# Fitting a minibinder to an iron-sulfur cluster assembly protein

The surface that the binder covered was a stretch of β-strands with a helix to one side. It offered exposed backbone for hydrogen bonds, a low patch of glycine and alanine, and a spread of larger hydrophobic side chains with charged residues among them. It belonged to our target, an iron-sulfur cluster assembly accessory protein from Pseudomonadota.

The target sequence: MLTLSDAAVSQIRWSAAQSGCEGAALRVAARLGADGSLDYGMGFDDPGDDDLNLEFDGLVVLVAPSSQPLLDGTTLDFVELEPGQSAFIFVPPQHCANDTEKAARGGCGSGGCGNCRSA

The starting minibinder, 85 residues long: GFRRAEVYAKVKSRKVETKYGVFLFLIVTEYRFPDEEEIIEVDFDVQMAENKPVEEDAIYRMELTFANEDSLEPLFWLFYEKVSN

The predicted pose of the binder on its target:
């Protein structure tokens, strides 16, 4: 499931107020590029019939069917990149994901958990 | 109401350390609307996909959201594509 941080929700709602569209829904999208990379995007939009509707503190978030699997476990946050400069960031689920890519290691390394696998 | 518009944006890219690790960002430094010659200077950060090369002074076509027709400061990006030259 896609998660929005409190900071992201607050910034999005502020932006909607600046637009005079305080009830606007936010579309969050993801797509695979030809090189297998994920491209993210966001913007105000109207609900479609097949959209997944999520709600975060009164903010409606729309996710098209094609985006749903690509955004599962992803966090949208609003973070300071440098003093006085903040940006939205999409954080994928691999931060503490199973170590399938590193199966030979059997778990988290230094500073990790002893068992990150299901069963 | 908000305005969504395609622009031609001049960008630089930078790796930025965040509390979630290092991510690649496009820094939009200026843009123009396709049917206008006026260049608008901005400082707007767009997350790039991981594993893309670092760019210096590249041109991208992107869709930006603005608060209204008079606003020149972008709020959001939806999609972007590097312009082939």

At the outset, the binder's last strand lay along target Tyr40 to Phe44, presenting Leu75, Phe76, Trp77, Leu78 and Phe79. In a second area, binder Tyr20, Phe23 and Phe25 gathered around target Ile89, while binder Asp45 rested against target Leu81.

Each mutant was made from the best design so far, the template, and compared with it. Replacements always refer to binder residues. Every structure and every change in binding here was computed, and none was measured.

## Mutant 1

Asp43→Asn + Leu75→Phe came out level with the starting design in the prediction. On the last strand, Leu75 had leaned on target Ser15, and phenylalanine also reached Trp14 and Gln18 of the same helix. Binder position 43 only grazed target Gln85 either way. Contacts elsewhere were traded, and the wider cover of the helix brought no net benefit, so the template stayed.

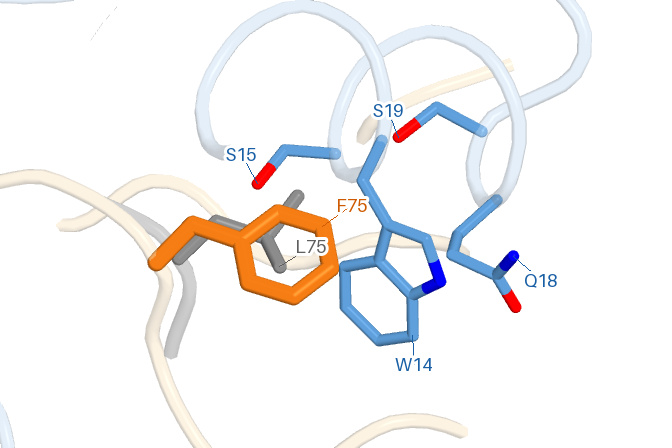
Leu75→Phe, with the old side chain in gray, the new one in orange, and target Trp14, Ser15, Gln18 and Ser19 in blue. In every panel, a dashed line is a polar contact in that particular model; only those that persist from model to model count as bonds in the text.

## Mutant 2

Leu78→Trp, further along that strand, was predicted to be helpful. Leucine had covered target Gly41 and Met42; tryptophan kept both and extended to Arg27 and Ala29. Its binder neighbor Phe79 also spread onto target Ala30, Asp39 and Tyr40. A broad, flat ring plausibly suited a patch where small residues left room. Although binder Arg4 lost its salt bridge to target Asp45, this mutant became the template.

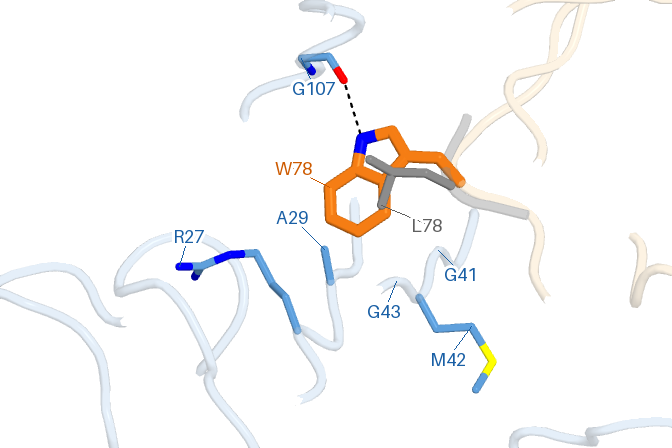
Leu78→Trp beside target Arg27, Ala29, Gly41 and Met42.

## Mutant 3

With Asp45→Gln, the prediction hardly moved. The aspartate, on the binder's third strand, had touched target Leu81 and hydrogen-bonded to Gln85. Glutamine lay against both without that bond, which suggested that neither the bond nor the negative charge was essential. The template kept its aspartate.

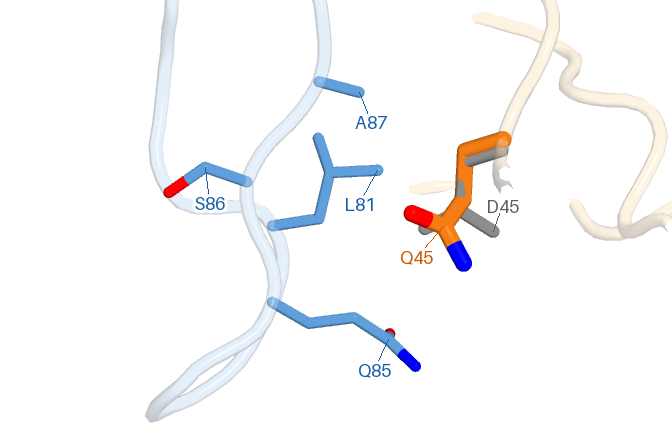
Asp45→Gln near target Leu81, Gln85 and Ala87.

## Mutant 4

Tyr20→Met came out behind in the prediction and was dropped. From its loop, the tyrosine had done two jobs, resting on target Ile89 and Val91 and hydrogen-bonding to target Asp77. Methionine managed only the hydrophobic one, and binder Lys19 also lost its salt bridge to Asp77. The likely cost was this polar attachment beside the greasy patch.

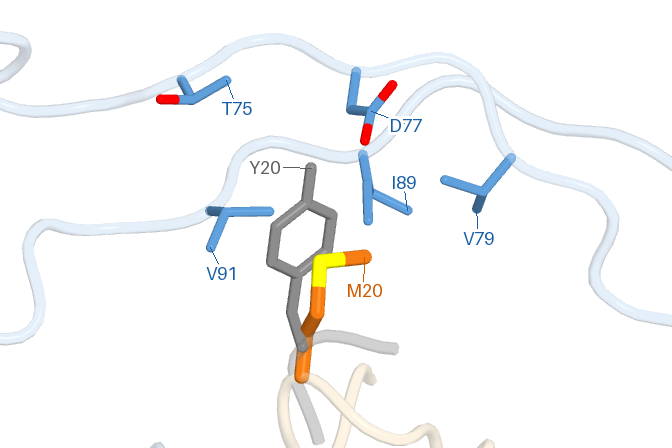
Tyr20→Met with target Asp77, Ile89 and Val91.

## Mutant 5

Trp78→Leu + Phe79→Gln was predicted to be harmless, though no improvement, and the template stood. Leucine retained only target Met42. Phe79 had stretched over target Ala29 to Arg31 and Asp39 to Gly41, whereas glutamine merely brushed Arg31. Binder Arg4 regained its salt bridge to target Asp45, and binder Ala67 settled against target Ser19, but the contacts did not really explain why so much lost packing was tolerated.

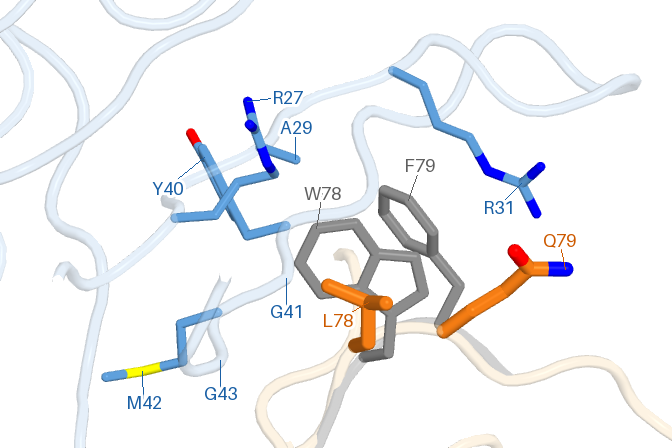
Trp78→Leu + Phe79→Gln with target Arg27, Ala29, Arg31, Tyr40 and Met42.

## Mutant 6

Gly1→Trp + Phe79→Gln fell behind the template in the prediction. At the binder's amino terminus, tryptophan only skimmed target Ser19 and Cys21, adding bulk with little contact. Gln79 hydrogen-bonded to target Arg31 but gave up the ring's broad footprint. Either replacement could have been responsible, and neither was kept.

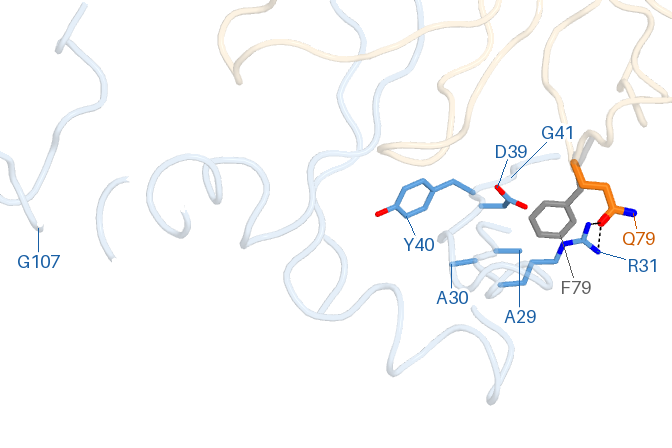
Phe79→Gln with target Ala29, Arg31, Asp39 and Tyr40.

## Mutant 7

The prediction put Gly1→Ser + Asp45→Tyr ahead. Glycine had scarcely met target Ser19, but serine formed a backbone-to-backbone hydrogen bond with it. Tyr45 gave up the aspartate's hydrogen bond and lay against target Leu81 and Gln85. An aromatic ring may have been a better neighbor for leucine than a carboxylate, although the credit could not be divided between the replacements. Both entered the template.

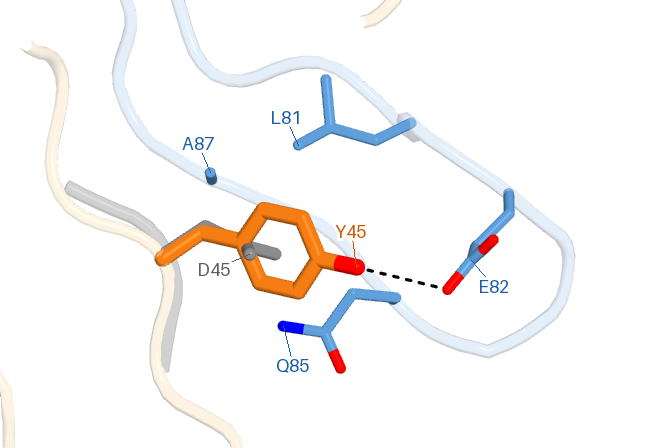
Asp45→Tyr beside target Leu81, Glu82, Gln85 and Ala87.

## Mutant 8

Phe23→Met + Thr65→Ile was predicted to be harmful and was set aside. On the second strand, methionine held on to target Ile89 but lost the ring's contact with Val91. On the fourth, isoleucine remained at the fringe of the interface near target Gly43, as threonine had. Binder Phe76 also slipped away from target Leu26 and Gly43, so the damage could have arisen in either area.

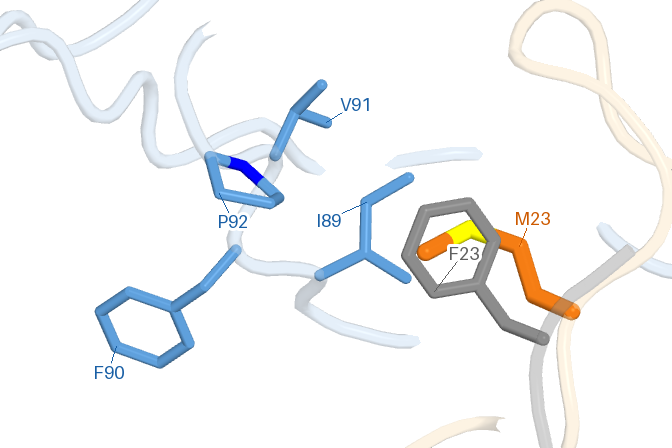
Phe23→Met alongside target Ile89, Phe90, Val91 and Pro92.

## Mutant 9

Arg4→Leu + Phe79→Trp made no appreciable difference to predicted binding. On the first strand, leucine abandoned the arginine's hydrogen bond to the backbone of target Phe44. Trp79 covered most of the phenylalanine's ground, and binder Lys52 gained a salt bridge to target Asp39. Another aromatic ring seemed acceptable at 79, unless gains and losses had simply canceled. The template was unchanged.

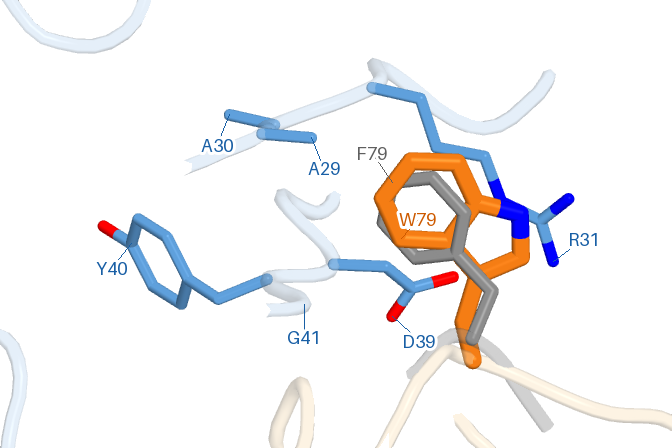
Phe79→Trp with target Ala29, Arg31, Asp39, Tyr40 and Gly41.

## Mutant 10

Phe79→Val, on its own, came out behind in the prediction. The short, branched valine made no lasting contact with the target strands that the ring had spanned. Farther away, binder Ser1 and Ala67 lost their hydrogen bonds to target Ser19. Reach probably mattered here, although the tolerated glutamine of mutant 5 showed that a ring was not required in every setting. Phe79 stayed.

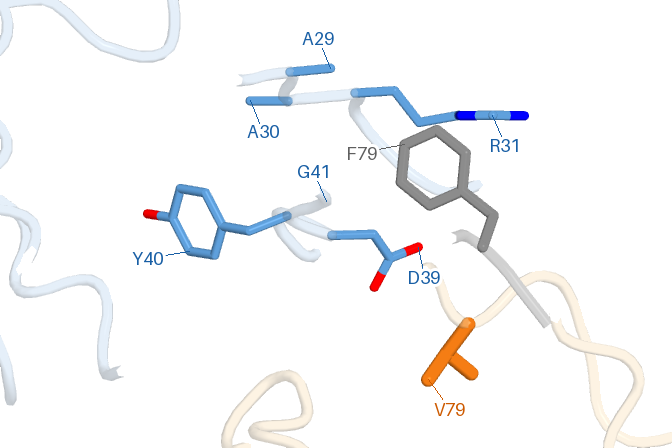
Phe79→Val with target Ala29 to Arg31 and Asp39 to Gly41.

## Mutant 11

Phe2→Tyr + Val46→Ile finished even with the template in the prediction and was not adopted. Near the binder's amino terminus, either ring sat against target Phe44, and the added hydroxyl found no hydrogen-bond partner on the target. Binder position 46, on the third strand, had no consistent contact before or after. These conservative replacements left the interface much as it had been.

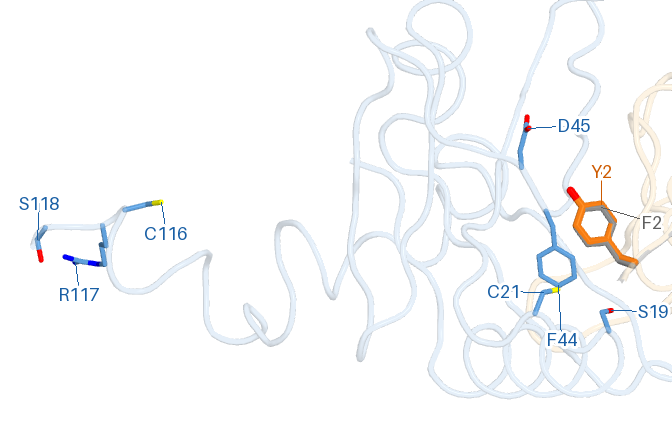
Phe2→Tyr near target Ser19, Cys21, Phe44 and Asp45.

## Mutant 12

Pro53→Lys + Glu63→Thr was predicted to be helpful, and both replacements were carried forward. Neither position, one in a loop and one on the fourth strand, engaged the target before or after. Next door to the first, however, binder Lys52 switched its salt bridge from target Asp35 to Asp39. A freer loop, or a more positive binder facing an acidic target, might have helped, but direct contacts gave no explanation.

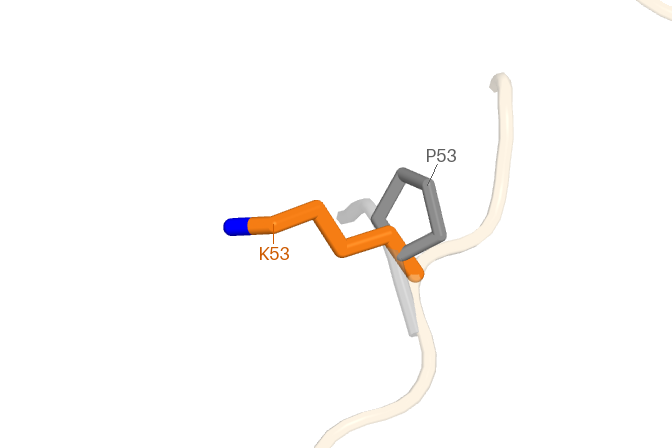
Pro53→Lys, with no target residue near enough to be drawn.

## Mutant 13

For Phe2→Tyr + Thr65→Ile, the predicted effect was harmful, and the template remained. Tyrosine kept target Phe44 but lost Cys21, which the phenylalanine touched in this template. Binder position 65 exchanged faint contact with target Gly43 and Phe44 for faint contact with Met42. Since Tyr2 had been tolerated in mutant 11, suspicion fell on the isoleucine, though this pair could not settle the matter.

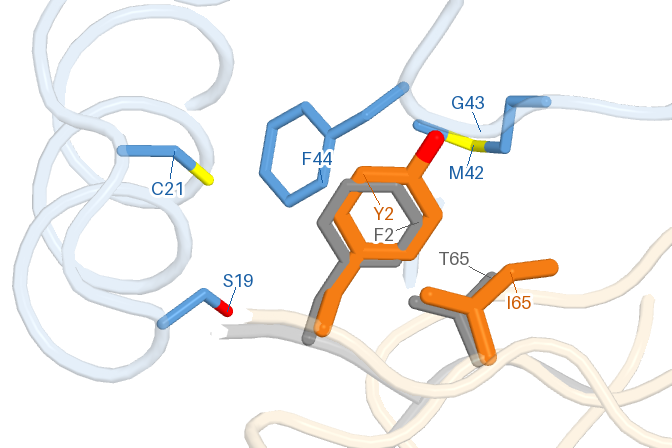
Phe2→Tyr + Thr65→Ile with target Cys21, Met42, Gly43 and Phe44.

## Mutant 14

Ala49→Leu + Phe79→Gln trailed the template in the prediction and was discarded. In a binder loop, Ala49 had touched target Ser37, and leucine reached Leu38 and Tyr40 instead. Gln79 retained only target Arg31, while binder Lys52 lost its salt bridge to target Asp39. Both replacements altered contacts with the same target strand, so either may have contributed.

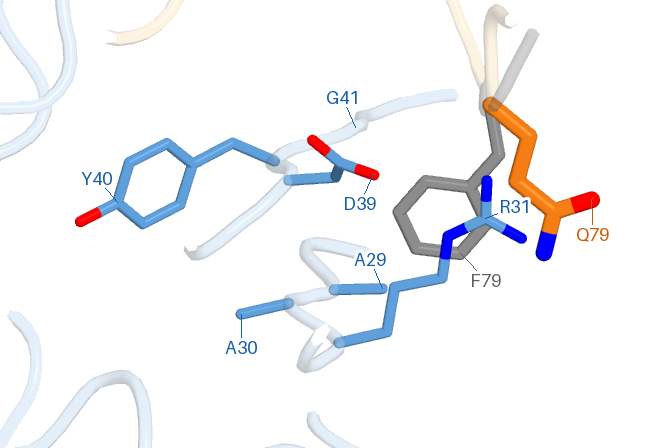
Phe79→Gln beside target Ala29, Ala30, Arg31, Asp39 and Tyr40.

## Mutant 15

The prediction placed Phe2→Asn + Phe66→Tyr behind. Small, polar asparagine hardly reached target Cys21 and Phe44, where the ring had nestled, and binder Ser1 lost its backbone hydrogen bond to target Ser19. Binder position 66 only grazed that serine with either ring. A loosened amino terminus was a reasonable reading, though Asn2 was not tested alone. Both phenylalanines stayed.

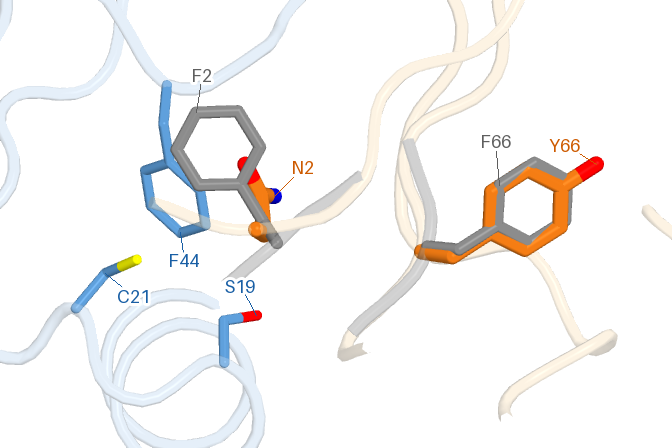
Phe2→Asn + Phe66→Tyr with target Ser19, Cys21 and Phe44.

## Mutant 16

Phe23→Tyr + Tyr45→Gly was predicted to do harm and went no further. Tyr23 still rested on target Ile89. Glycine, having no side chain, surrendered the packing against target Leu81 and Gln85, and binder Asp43 ended up near target Glu82, negative beside negative. Those changes pointed toward the glycine, without ruling out a cost from the new hydroxyl at 23.

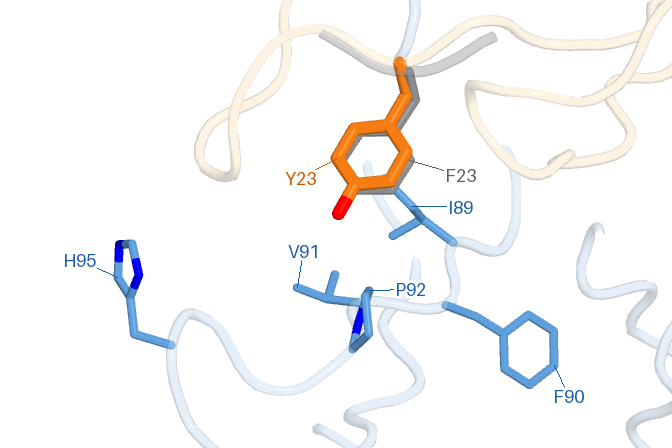
Phe23→Tyr near target Ile89, Val91, Pro92 and His95.

## Mutant 17

Thr65→Ile, this time alone, came out behind in the prediction. Threonine had only skirted target Gly43 and Phe44, whereas isoleucine pressed against Gly43, so closer contact was no benefit. Perhaps a small polar side chain was easier to accommodate beside the target backbone, though the contacts did not establish that. Thr65 was kept, and its loss now looked like a plausible contributor in mutants 8 and 13.

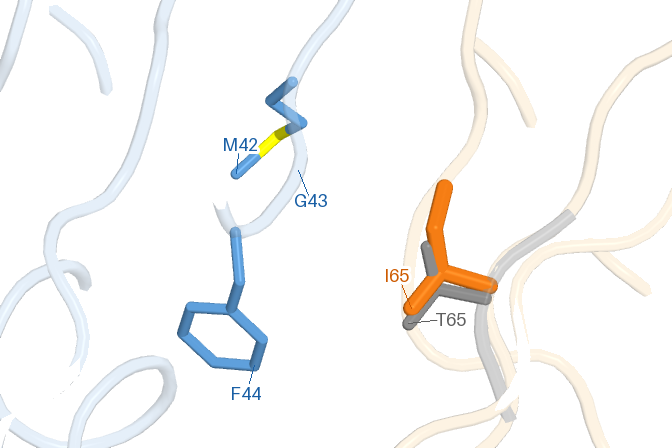
Thr65→Ile next to target Met42, Gly43 and Phe44.

## Mutant 18

Phe23→Ile + Phe76→Leu was harmful according to the prediction, leaving the template in place. Isoleucine preserved the contact with target Ile89. Phe76 had sat in a largely hydrophobic pocket between the target's helix and strands. Leucine still met target Met42, Gly43, Phe44 and Phe88, but fell short of Ile12, Ser15 and Leu26. An underfilled pocket seemed the likelier cause, although the replacements were not separated.

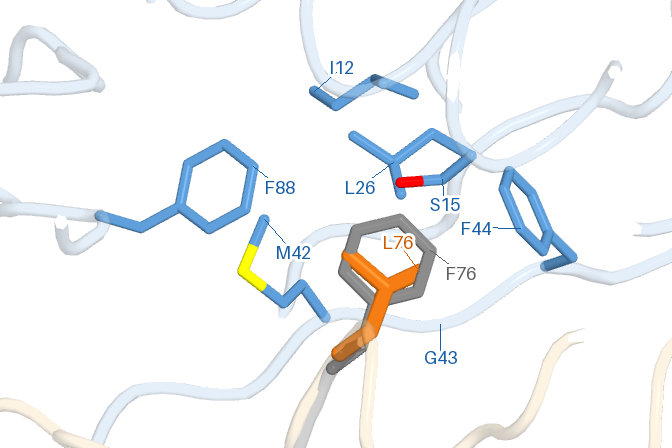
Phe76→Leu among target Ile12, Ser15, Leu26, Met42, Phe44 and Phe88.

## Mutant 19

Phe23→Asn + Trp78→Asn came out far behind in the prediction and was rejected. Asn78 lost target Arg27 and Ala29 and barely reached Gly41 and Met42. Asn23 still touched target Ile89, but now set a polar amide against a hydrophobic side chain. Since leucine had been tolerated at 78 in mutant 5, the large drop may have reflected lost hydrophobic character, at one or both sites, more than lost size.

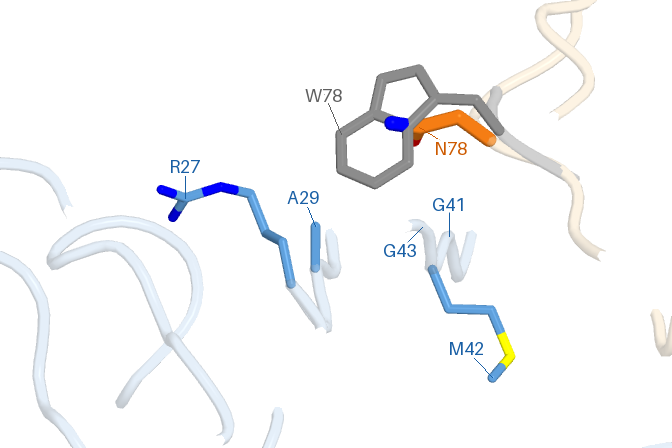
Trp78→Asn with target Arg27, Ala29, Gly41 and Met42.

## What the target wanted

The best design overall was mutant 12, which carried Gly1→Ser + Asp45→Tyr + Pro53→Lys + Glu63→Thr + Leu78→Trp. It came out far ahead of the starting design in the prediction, with a confidently modeled interface.

Its sequence: SFRRAEVYAKVKSRKVETKYGVFLFLIVTEYRFPDEEEIIEVDFYVQMAENKKVEEDAIYRMTLTFANEDSLEPLFWWFYEKVSN

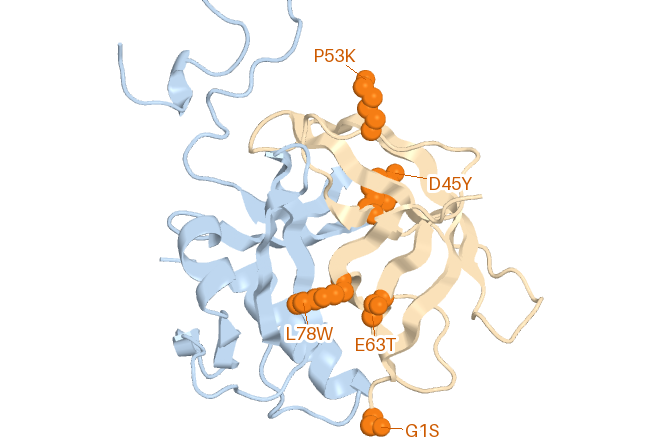
The whole final complex, with the target in pale blue, the binder in pale orange, and side chains that differ from the start as orange spheres.

The predictions favored an aromatic binder strand laid along target Tyr40 to Phe44. Binder Phe76 filled the pocket by the helix, and Trp77 hydrogen-bonded to the target backbone. Tryptophan at 78, the only replacement predicted to help on its own, covered the low patch at target Ala29 and Gly41, with a broad ring at 79 beside it.

Around target Leu81, Ile89 and Val91, the predictions favored hydrophobic cover with a polar rim: phenylalanine at binder position 23, tyrosine at 45, and a tyrosine at 20 that also bonded to target Asp77. At the amino terminus they favored a ring at 2 against target Phe44. Ser1 with Tyr45, and Lys53 with Thr63, were supported only as pairs.

The clearest things to avoid were methionine at 20, isoleucine at 65 and valine at 79, each predicted to be harmful alone. Paired replacements also argued against giving up the rings at 2, 23, 45 and 76, and above all against asparagine at both 23 and 78. Extra contact did not always pay. What the predictions favored was flat, hydrophobic side chains where the target had room for them, and polar partners for its acidic edges.